Improving a nanobody against TsaE

A surface that mixes charged and greasy side chains poses a double problem: a binder has to cover the nonpolar parts closely while giving any polar group it buries a partner to replace the lost water. The site considered here, on the tRNA threonylcarbamoyladenosine biosynthesis protein TsaE from a Thermoleophilia bacterium, presented such a mixture across strands, loops and a piece of helix.

Target sequence: MDAAHGSMTLRTLDETAMLGRALAEVLARGDLVLLRGEVGAGKTTLVRAVARGLGIADPIVSPTYLLAQRYQGRHPLLHIDAYRLSGADDEELGLLLDDAPDAVTMVEWPDALSAGLPPAQMAITIEILDSRERLLRFTSRPSRLTDLERHLGDLRDRYVHAAAERGGDT

Starting nanobody: QVQLQESGGGLVQPGGSLRLSCAASGDVDNIYMIGWYRQSPGKQRELVATITSSGSKYHVYSVKGRFTISRENAKNAWYLQMNSLKPEDTGVYYCHAITELAEQSWGQGTQVTVSS

Structure prediction before any mutation:
């Protein structure tokens, strides 16, 4: 399967909100989005921004104790925090993902679910550059990333489409 | 898609060593994590060790200190060094790849037999 790559920096909460609105326009029911990054990188903040773009007014909080929370919006949003599911078996994961076909699903800490996840539409890695600035790297199916680029508005100047050059191993 | 081929299995005596190899081809640039799994007769396939693209390693408790997962830097190849082998390590060993989008690929498996 081919994947497309891109990156951008975000410096303010307003910029994160703009990205969330863009994502909300391009994500569809059944899409699985994987969020990677260390504690404090901004994974839940990005989920909140997408939720607002979907018209969800509910407070978005980490579902760590509940493992997952579902919200109603223009598309239903299923928010999963897999941090506590390290080593989870396929049965537990199946229960959490039972509603995924009818929702936009955003999974924080997906590596804990290793072999149990279905293929994702998009993965976003958030790296902390300093106290306010974040570098976001996107890996996605090509059509969704192309669609995202078209919805970035003023953020487009910060978006870098990665050249697909891989000349060797490393 | 990623294709995986294991090698290096065989018959060894208890206390012996083997080195398993996993060669990847296809869309290898998107590999996020490589794992080794094993399946003993009559049991479910179980995780043995993983290594991420950043080099972070994990080994399950039963093999920690005896097995080491590693990556060949200049190649799309990964290894499982198995030392101090025990009869309970007998099984079919599988290489497993997960891409950044959670796509999975499995090898065909290589038999490891530790006979007393």
């Amino acid at each position: 399967m081919d994947a497309a790559h891109g990156s951008m920096t975000l410096r303010t909460l307003d910029e994160t909100a703009m990205l969330g609105r863009a994502l909300a326009e391009v994500l569809a029911r059944g899409d699985l989005v994987l969020l990677r990054g260390e504690v404090g990188a901004g994974k839940t903040t990005l989920v909140r921004a997408v939720a607002r773009g979907l018209g969800i007014a509910d407070p978005i909080v980490s579902p760590t104790y509940l493992l997952a929370q579902r919200y109603q919006g223009r598309h239903p949003l299923l928010h999963i925090d897999a941090y506590r599911l390290s080593g989870a078996d396929d049965e537990e994961l199946g229960l959490l993902l039972d509603d995924a076909p009818d929702a936009v699903t955003m999974v924080e800490w997906p590596d804990a679910l290793s072999a149990g996840l279905p293929p994702a539409q998009m993965a976003i890695t958030i790296e902390i550059l300093d106290s306010r600035e974040r570098l976001l790297r996107f890996t996605s199916r090509p059509s969704r990333l192309t669609d995202l680029e078209r919805h970035l508005g003023d953020l487009r100047d910060r978006y870098v489409h990665a050249a697909a050059e891989r000349g060797g191993d490393t | 898609q990623v294709q995986l081929q294991e090698s290096g299995g065989g018959l060894v005596q208890p206390g012996g060593s083997l080195r398993l190899s996993c060669a990847a081809s296809g869309d290898v640039d998107n590999i996020y994590m490589i794992g080794w799994y094993r399946q003993s007769p009559g049991k479910q396939r179980e995780l043995v060790a993983t290594i991420t693209s950043s080099g972070s390693k994990y080994h399950v408790y039963s093999v920690k200190g005896r097995f080491t997962i590693s990556r060949e830097n200049a190649k799309n190849a990964w290894y499982l060094q198995m030392n101090s082998l025990k009869p309970e390590d007998t099984g079919v060993y599988y290489c497993h790849a997960i891409t950044e989008l959670a796509e999975q690929s499995w090898g065909q498996g290589t038999q490891v037999t530790v006979s007393s």

All structures and binding effects described here were computed, and however reasonable they seem, they remain unmeasured predictions. Residues are numbered sequentially along each chain, without an antibody numbering scheme.

In the starting model, the nanobody's CDR1 met the target's His5, Arg36 and Asp111, while CDR3 reached the strands around Met122 and Thr139 and the loop from Ser114 to Ala120. Each variant carried one replacement and was compared with the incumbent, the best design up to that point.

1. Replacing Glu103 with Arg in CDR3 reduced predicted binding. The glutamate had rested against the target's Pro119, whereas the arginine variant could not be placed on the target with confidence. The target's Arg141 lay nearby, so repulsion between positive charges was a reasonable, though unconfirmed, explanation. The starting design remained the incumbent.

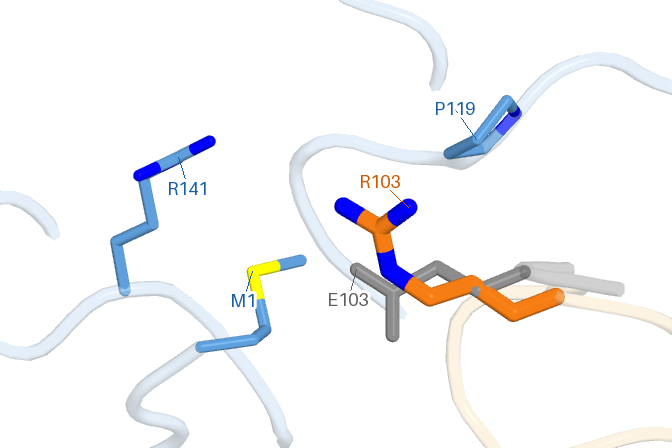
Glu103 to Arg is shown near the target's Met1, Pro119 and Arg141, with the old side chain gray, the new one orange and target residues blue. The close-ups each come from a single predicted structure, whose polar contacts are dashed; the text follows the consensus of the predictions, so the two can differ.

2. With Asp29 changed to Glu in CDR1, predicted binding was essentially unchanged. The aspartate had only grazed the target's Arg166, and the longer glutamate only grazed its Met1. Elsewhere, the binder's Ile98 picked up a contact with the target's Ala115, to no evident benefit. Position 29 seemed too peripheral for an extra methylene to matter, and the replacement was not kept.

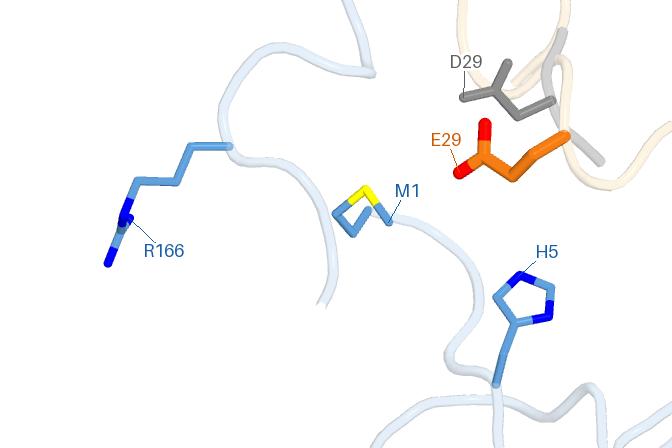
Asp29 to Glu is drawn with the target's Met1, His5 and Arg166.

3. Changing Tyr32 to Ile, also in CDR1, greatly reduced predicted binding. The tyrosine had lain against the target's Arg36 and Asp111 and formed a hydrogen bond with the latter. With isoleucine, no reliable binding arrangement emerged. A short, branched hydrocarbon has neither a flat ring to lay against an arginine nor a hydroxyl to offer a carboxylate, and probably suited this charged patch poorly. Tyr32 stayed.

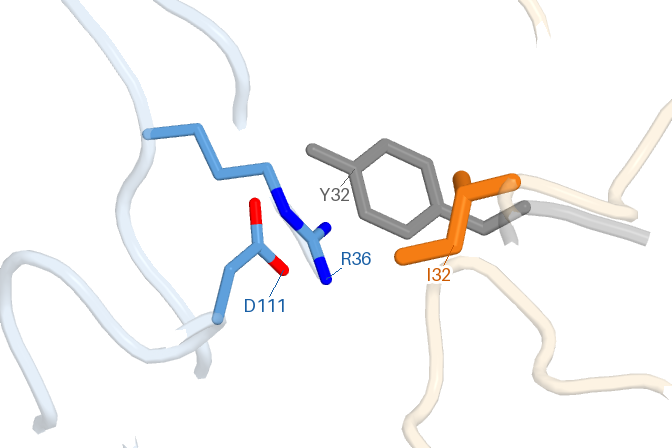
Tyr32 to Ile appears beside the target's Arg36 and Asp111.

4. Predicted binding was sharply reduced when Leu101 in CDR3 became Tyr. The leucine had nestled among the target's Ala120, Met122, Ala123, Thr139 and Ser140, with its backbone hydrogen-bonded to that of Ala120. The variant's position on the target was uncertain, but a rigid ring tipped with a hydroxyl was probably too large for that space. The incumbent stood.

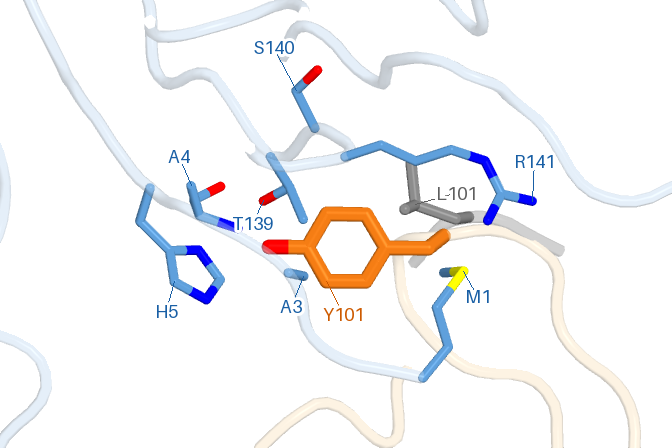
Leu101 to Tyr, overlaid on the earlier design's pose, is shown with target residues including His5, Thr139, Ser140 and Arg141.

5. The replacement of Leu101 with Ala greatly reduced predicted binding, and the model settled on no dependable complex. Alanine could in principle make the same backbone hydrogen bond to the target's Ala120, but its methyl group could cover little of the surface that leucine had covered. This suggested that the pocket needed filling and that avoiding a clash was not enough. Leucine was retained.

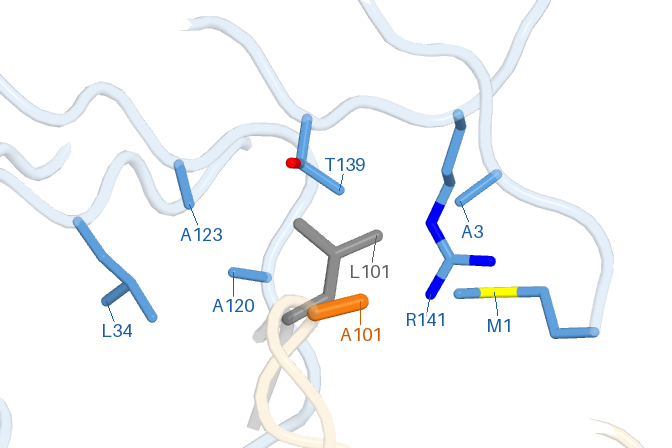
Leu101 to Ala is superimposed on the earlier design's pose, near the target's Leu34, Ala120, Ala123 and Thr139.

6. Exchanging Leu101 for Lys reduced predicted binding by a large margin, again without a trustworthy pose. Lysine has a flexible hydrocarbon stem, but it lacks leucine's branched shape and ends in a charge. Burying that charge in a largely nonpolar pocket, close to the target's Arg141, would be expected to be costly. The variant was discarded.

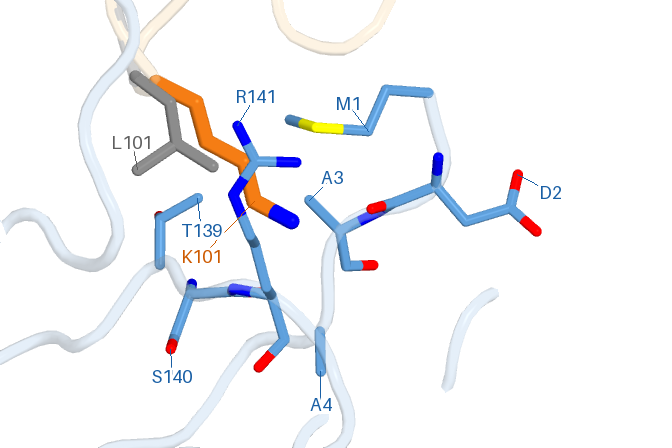
Leu101 to Lys, placed on the earlier design's pose, is drawn with target residues including Asp2, Thr139, Ser140 and Arg141.

7. Changing Ser56 to Arg in CDR2 improved predicted binding. The serine had made no lasting contact, whereas the long arginine reached the target's helical Asp111 and formed a salt bridge. The interface also adjusted: the binder's Met33 came against Asp111, its Gln104 gained a hydrogen bond to the backbone of the target's Leu117, and its Glu103 left Pro119. The new charge pair, made from a previously idle position, was the likeliest source of the gain. This variant became the incumbent.

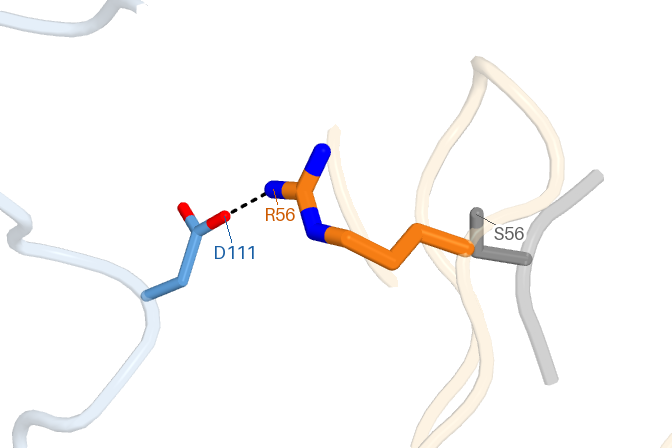
Ser56 to Arg is shown with the target's Asp111.

8. Predicted binding was greatly improved by replacing Glu103 with Asp. In the incumbent, the glutamate had leaned on the target's Met1. The aspartate instead formed a salt bridge with the target's Arg141, and the binder's Leu101 gained contact with that same arginine. Since both acids carry the same charge, the advantage probably came from the shorter side chain holding its carboxylate in a better place. A preference for negative charge here also fitted the earlier result with arginine. Asp103 was carried forward with Arg56.

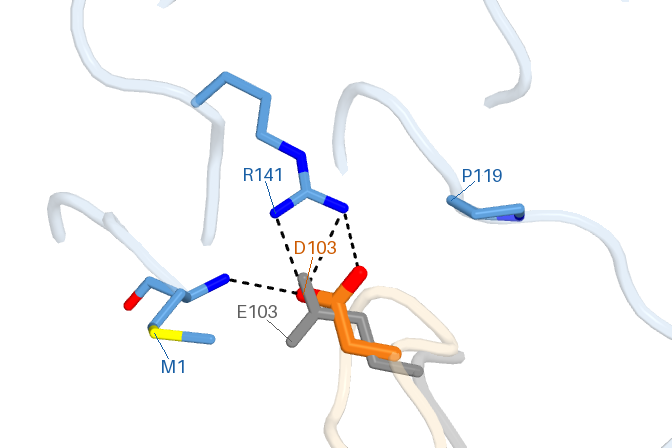
Glu103 to Asp appears with the target's Met1, Pro119 and Arg141.

9. The replacement of Glu100 with Asp in CDR3 reduced predicted binding. Both residues made a hydrogen bond from their backbone to the target's Arg36, and both touched and hydrogen-bonded to its Thr139, so the contacts did not explain the loss. A shortening that had helped at one position evidently could not be assumed to help at another. The incumbent kept Glu100.

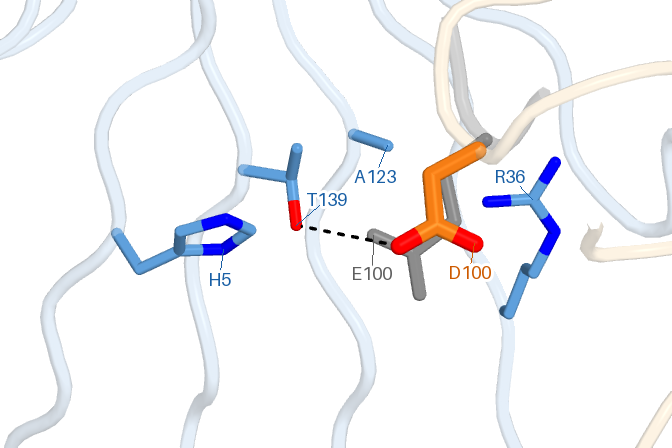
Glu100 to Asp is drawn among the target's His5, Arg36, Ala123 and Thr139.

10. When Met33 in CDR1 was changed to His, predicted binding was strongly reduced. Methionine had packed against the target's Asp111, but histidine kept no consistent contact. In CDR3, Ala102 also lost its contact with the target's Leu117, and Gln104 lost its hydrogen bond to that residue's backbone. The stiffer, more polar ring apparently could not follow the surface as methionine had, and may have unsettled the neighbouring loop. The replacement was dropped.

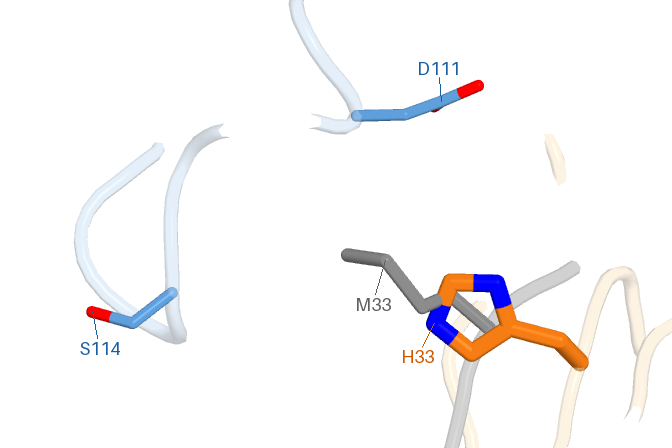
Met33 to His is shown beside the target's Asp111 and Ser114.

11. Replacing Tyr32 with Arg greatly reduced predicted binding. The arginine formed a salt bridge with the target's Asp111 in place of the tyrosine's hydrogen bond, but it also pressed against the like-charged Arg36. The binder's His96 and Gln104 stopped packing on the target's Ala115, and its Ala102 left Leu117, although Ile98 gained contact with Ala115. Repulsion and lost packing probably outweighed the new bridge. Together with the isoleucine result, this suggested that a neutral, hydrogen-bonding ring suited a position facing opposite charges. Tyr32 was kept.

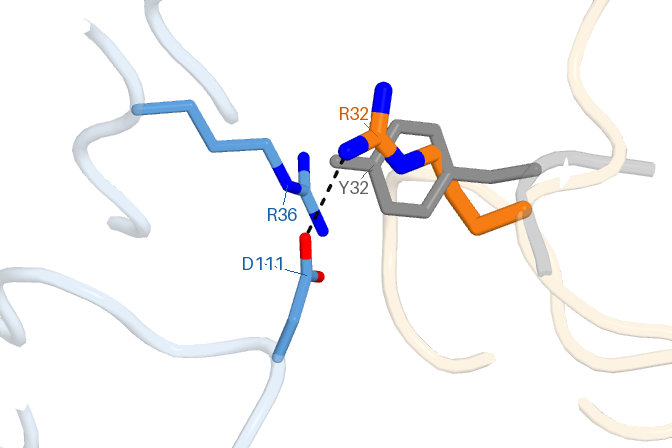
Tyr32 to Arg is displayed with the target's Arg36 and Asp111.

12. Changing Ile98 to Thr in CDR3 improved predicted binding. In the incumbent, the isoleucine had only brushed the target's Ser114, and the threonine made no persistent contact at all. The binder's Met33, however, now packed against Ser114. The benefit was presumably indirect: a smaller, more polar residue may have made room for the methionine or removed poorly buried hydrocarbon. Thr98 joined Arg56 and Asp103 in the new incumbent.

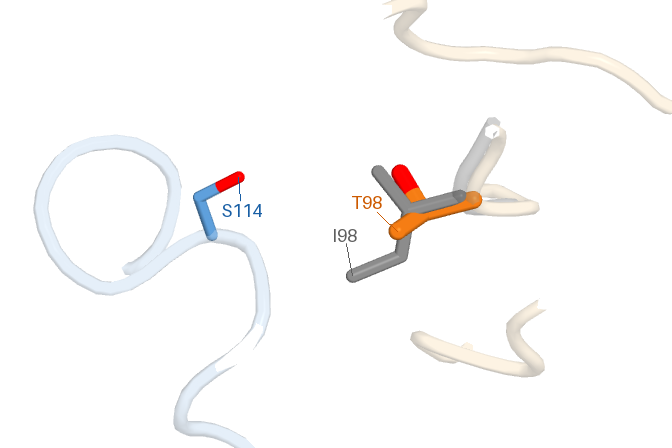
Ile98 to Thr is shown near the target's Ser114.

13. Substituting Phe for Leu101 led to a large reduction in predicted binding. The leucine had by then added the target's Arg141 to its original pocket contacts, while the phenylalanine variant yielded no convincing complex. Because phenylalanine lacks a hydroxyl, the result suggested that the ring's size and shape were enough to account for the earlier loss with tyrosine. The incumbent was unchanged.

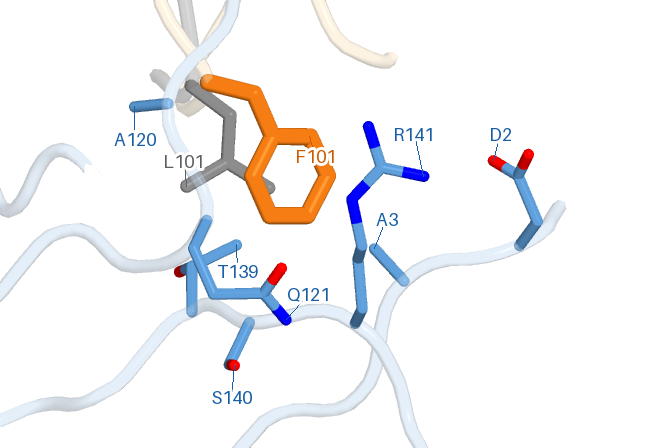
Leu101 to Phe, overlaid on the earlier design's pose, is drawn with target residues including Ala120, Gln121, Thr139 and Arg141.

14. With Met33 replaced by Ile, predicted binding was reduced. Isoleucine still touched the target's Asp111 but no longer its Ser114, and the binder's framework Tyr37 lost its hydrogen bonds to Ser114 and the backbone of Ala115. New packing of the binder's Leu47 on Gly87 and Thr98 on Ser114 did not compensate. As with histidine, the loss suggested that methionine's long, unbranched, flexible chain fitted best here, and it was retained.

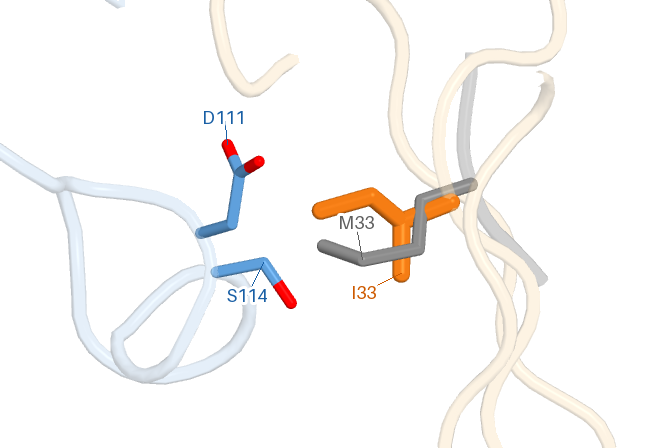
Met33 to Ile appears with the target's Asp111 and Ser114.

15. Changing Leu101 to Ile reduced predicted binding. Isoleucine preserved the backbone hydrogen bond to the target's Ala120 and most of the packing, but lost contact with Ser140. It was the mildest of the replacements at this position, consistent with a pocket that wanted an aliphatic group of this size and was sensitive even to where it branched. Leu101 remained.

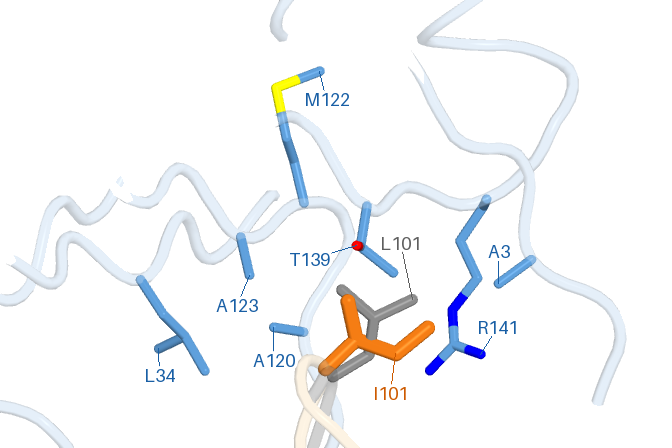
Leu101 to Ile is shown among target residues including Leu34, Ala120, Met122, Ala123, Thr139 and Arg141.

The best design overall was the incumbent from variant 12, which combined Ser56 to Arg, Glu103 to Asp and Ile98 to Thr. Its interface was modelled with confidence, and its predicted binding was greatly improved over the start.

Final nanobody: QVQLQESGGGLVQPGGSLRLSCAASGDVDNIYMIGWYRQSPGKQRELVATITSSGRKYHVYSVKGRFTISRENAKNAWYLQMNSLKPEDTGVYYCHATTELADQSWGQGTQVTVSS

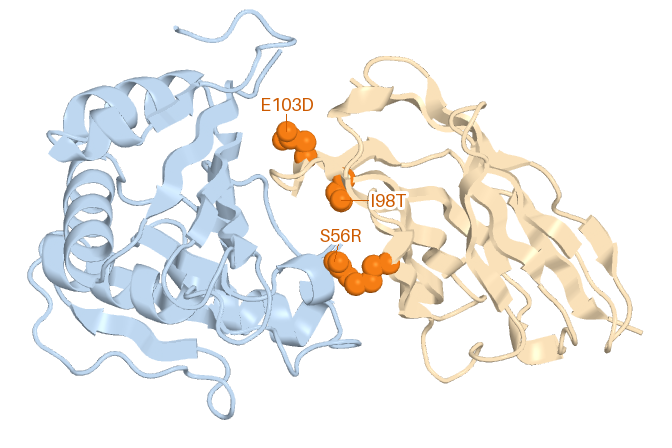
The whole final complex is shown with the target pale blue, the binder pale orange and the side chains that differ from the start as orange spheres.

For this target, the predictions favored a binder anchored by Leu101 in the pocket around Met122 and Ala123, and by Tyr32 against Arg36 and Asp111. They favored well-placed complementary charges, with Arg56 reaching the target's Asp111 and the short Asp103 meeting its Arg141. Flexible Met33, the longer acid Glu100 and the small, polar Thr98 were also preferred. The binder's Tyr37, His96, Gln104 and Trp106 gathered around the target's Ala115, and Tyr58 rested on Ser86, although none of these was varied. The predictions argued against aromatic, tiny, charged or beta-branched side chains at position 101, against giving up the tyrosine at 32, against histidine or isoleucine at 33, and against positive charge next to the target's Arg36 or Arg141, even when it could make a salt bridge with another neighbour.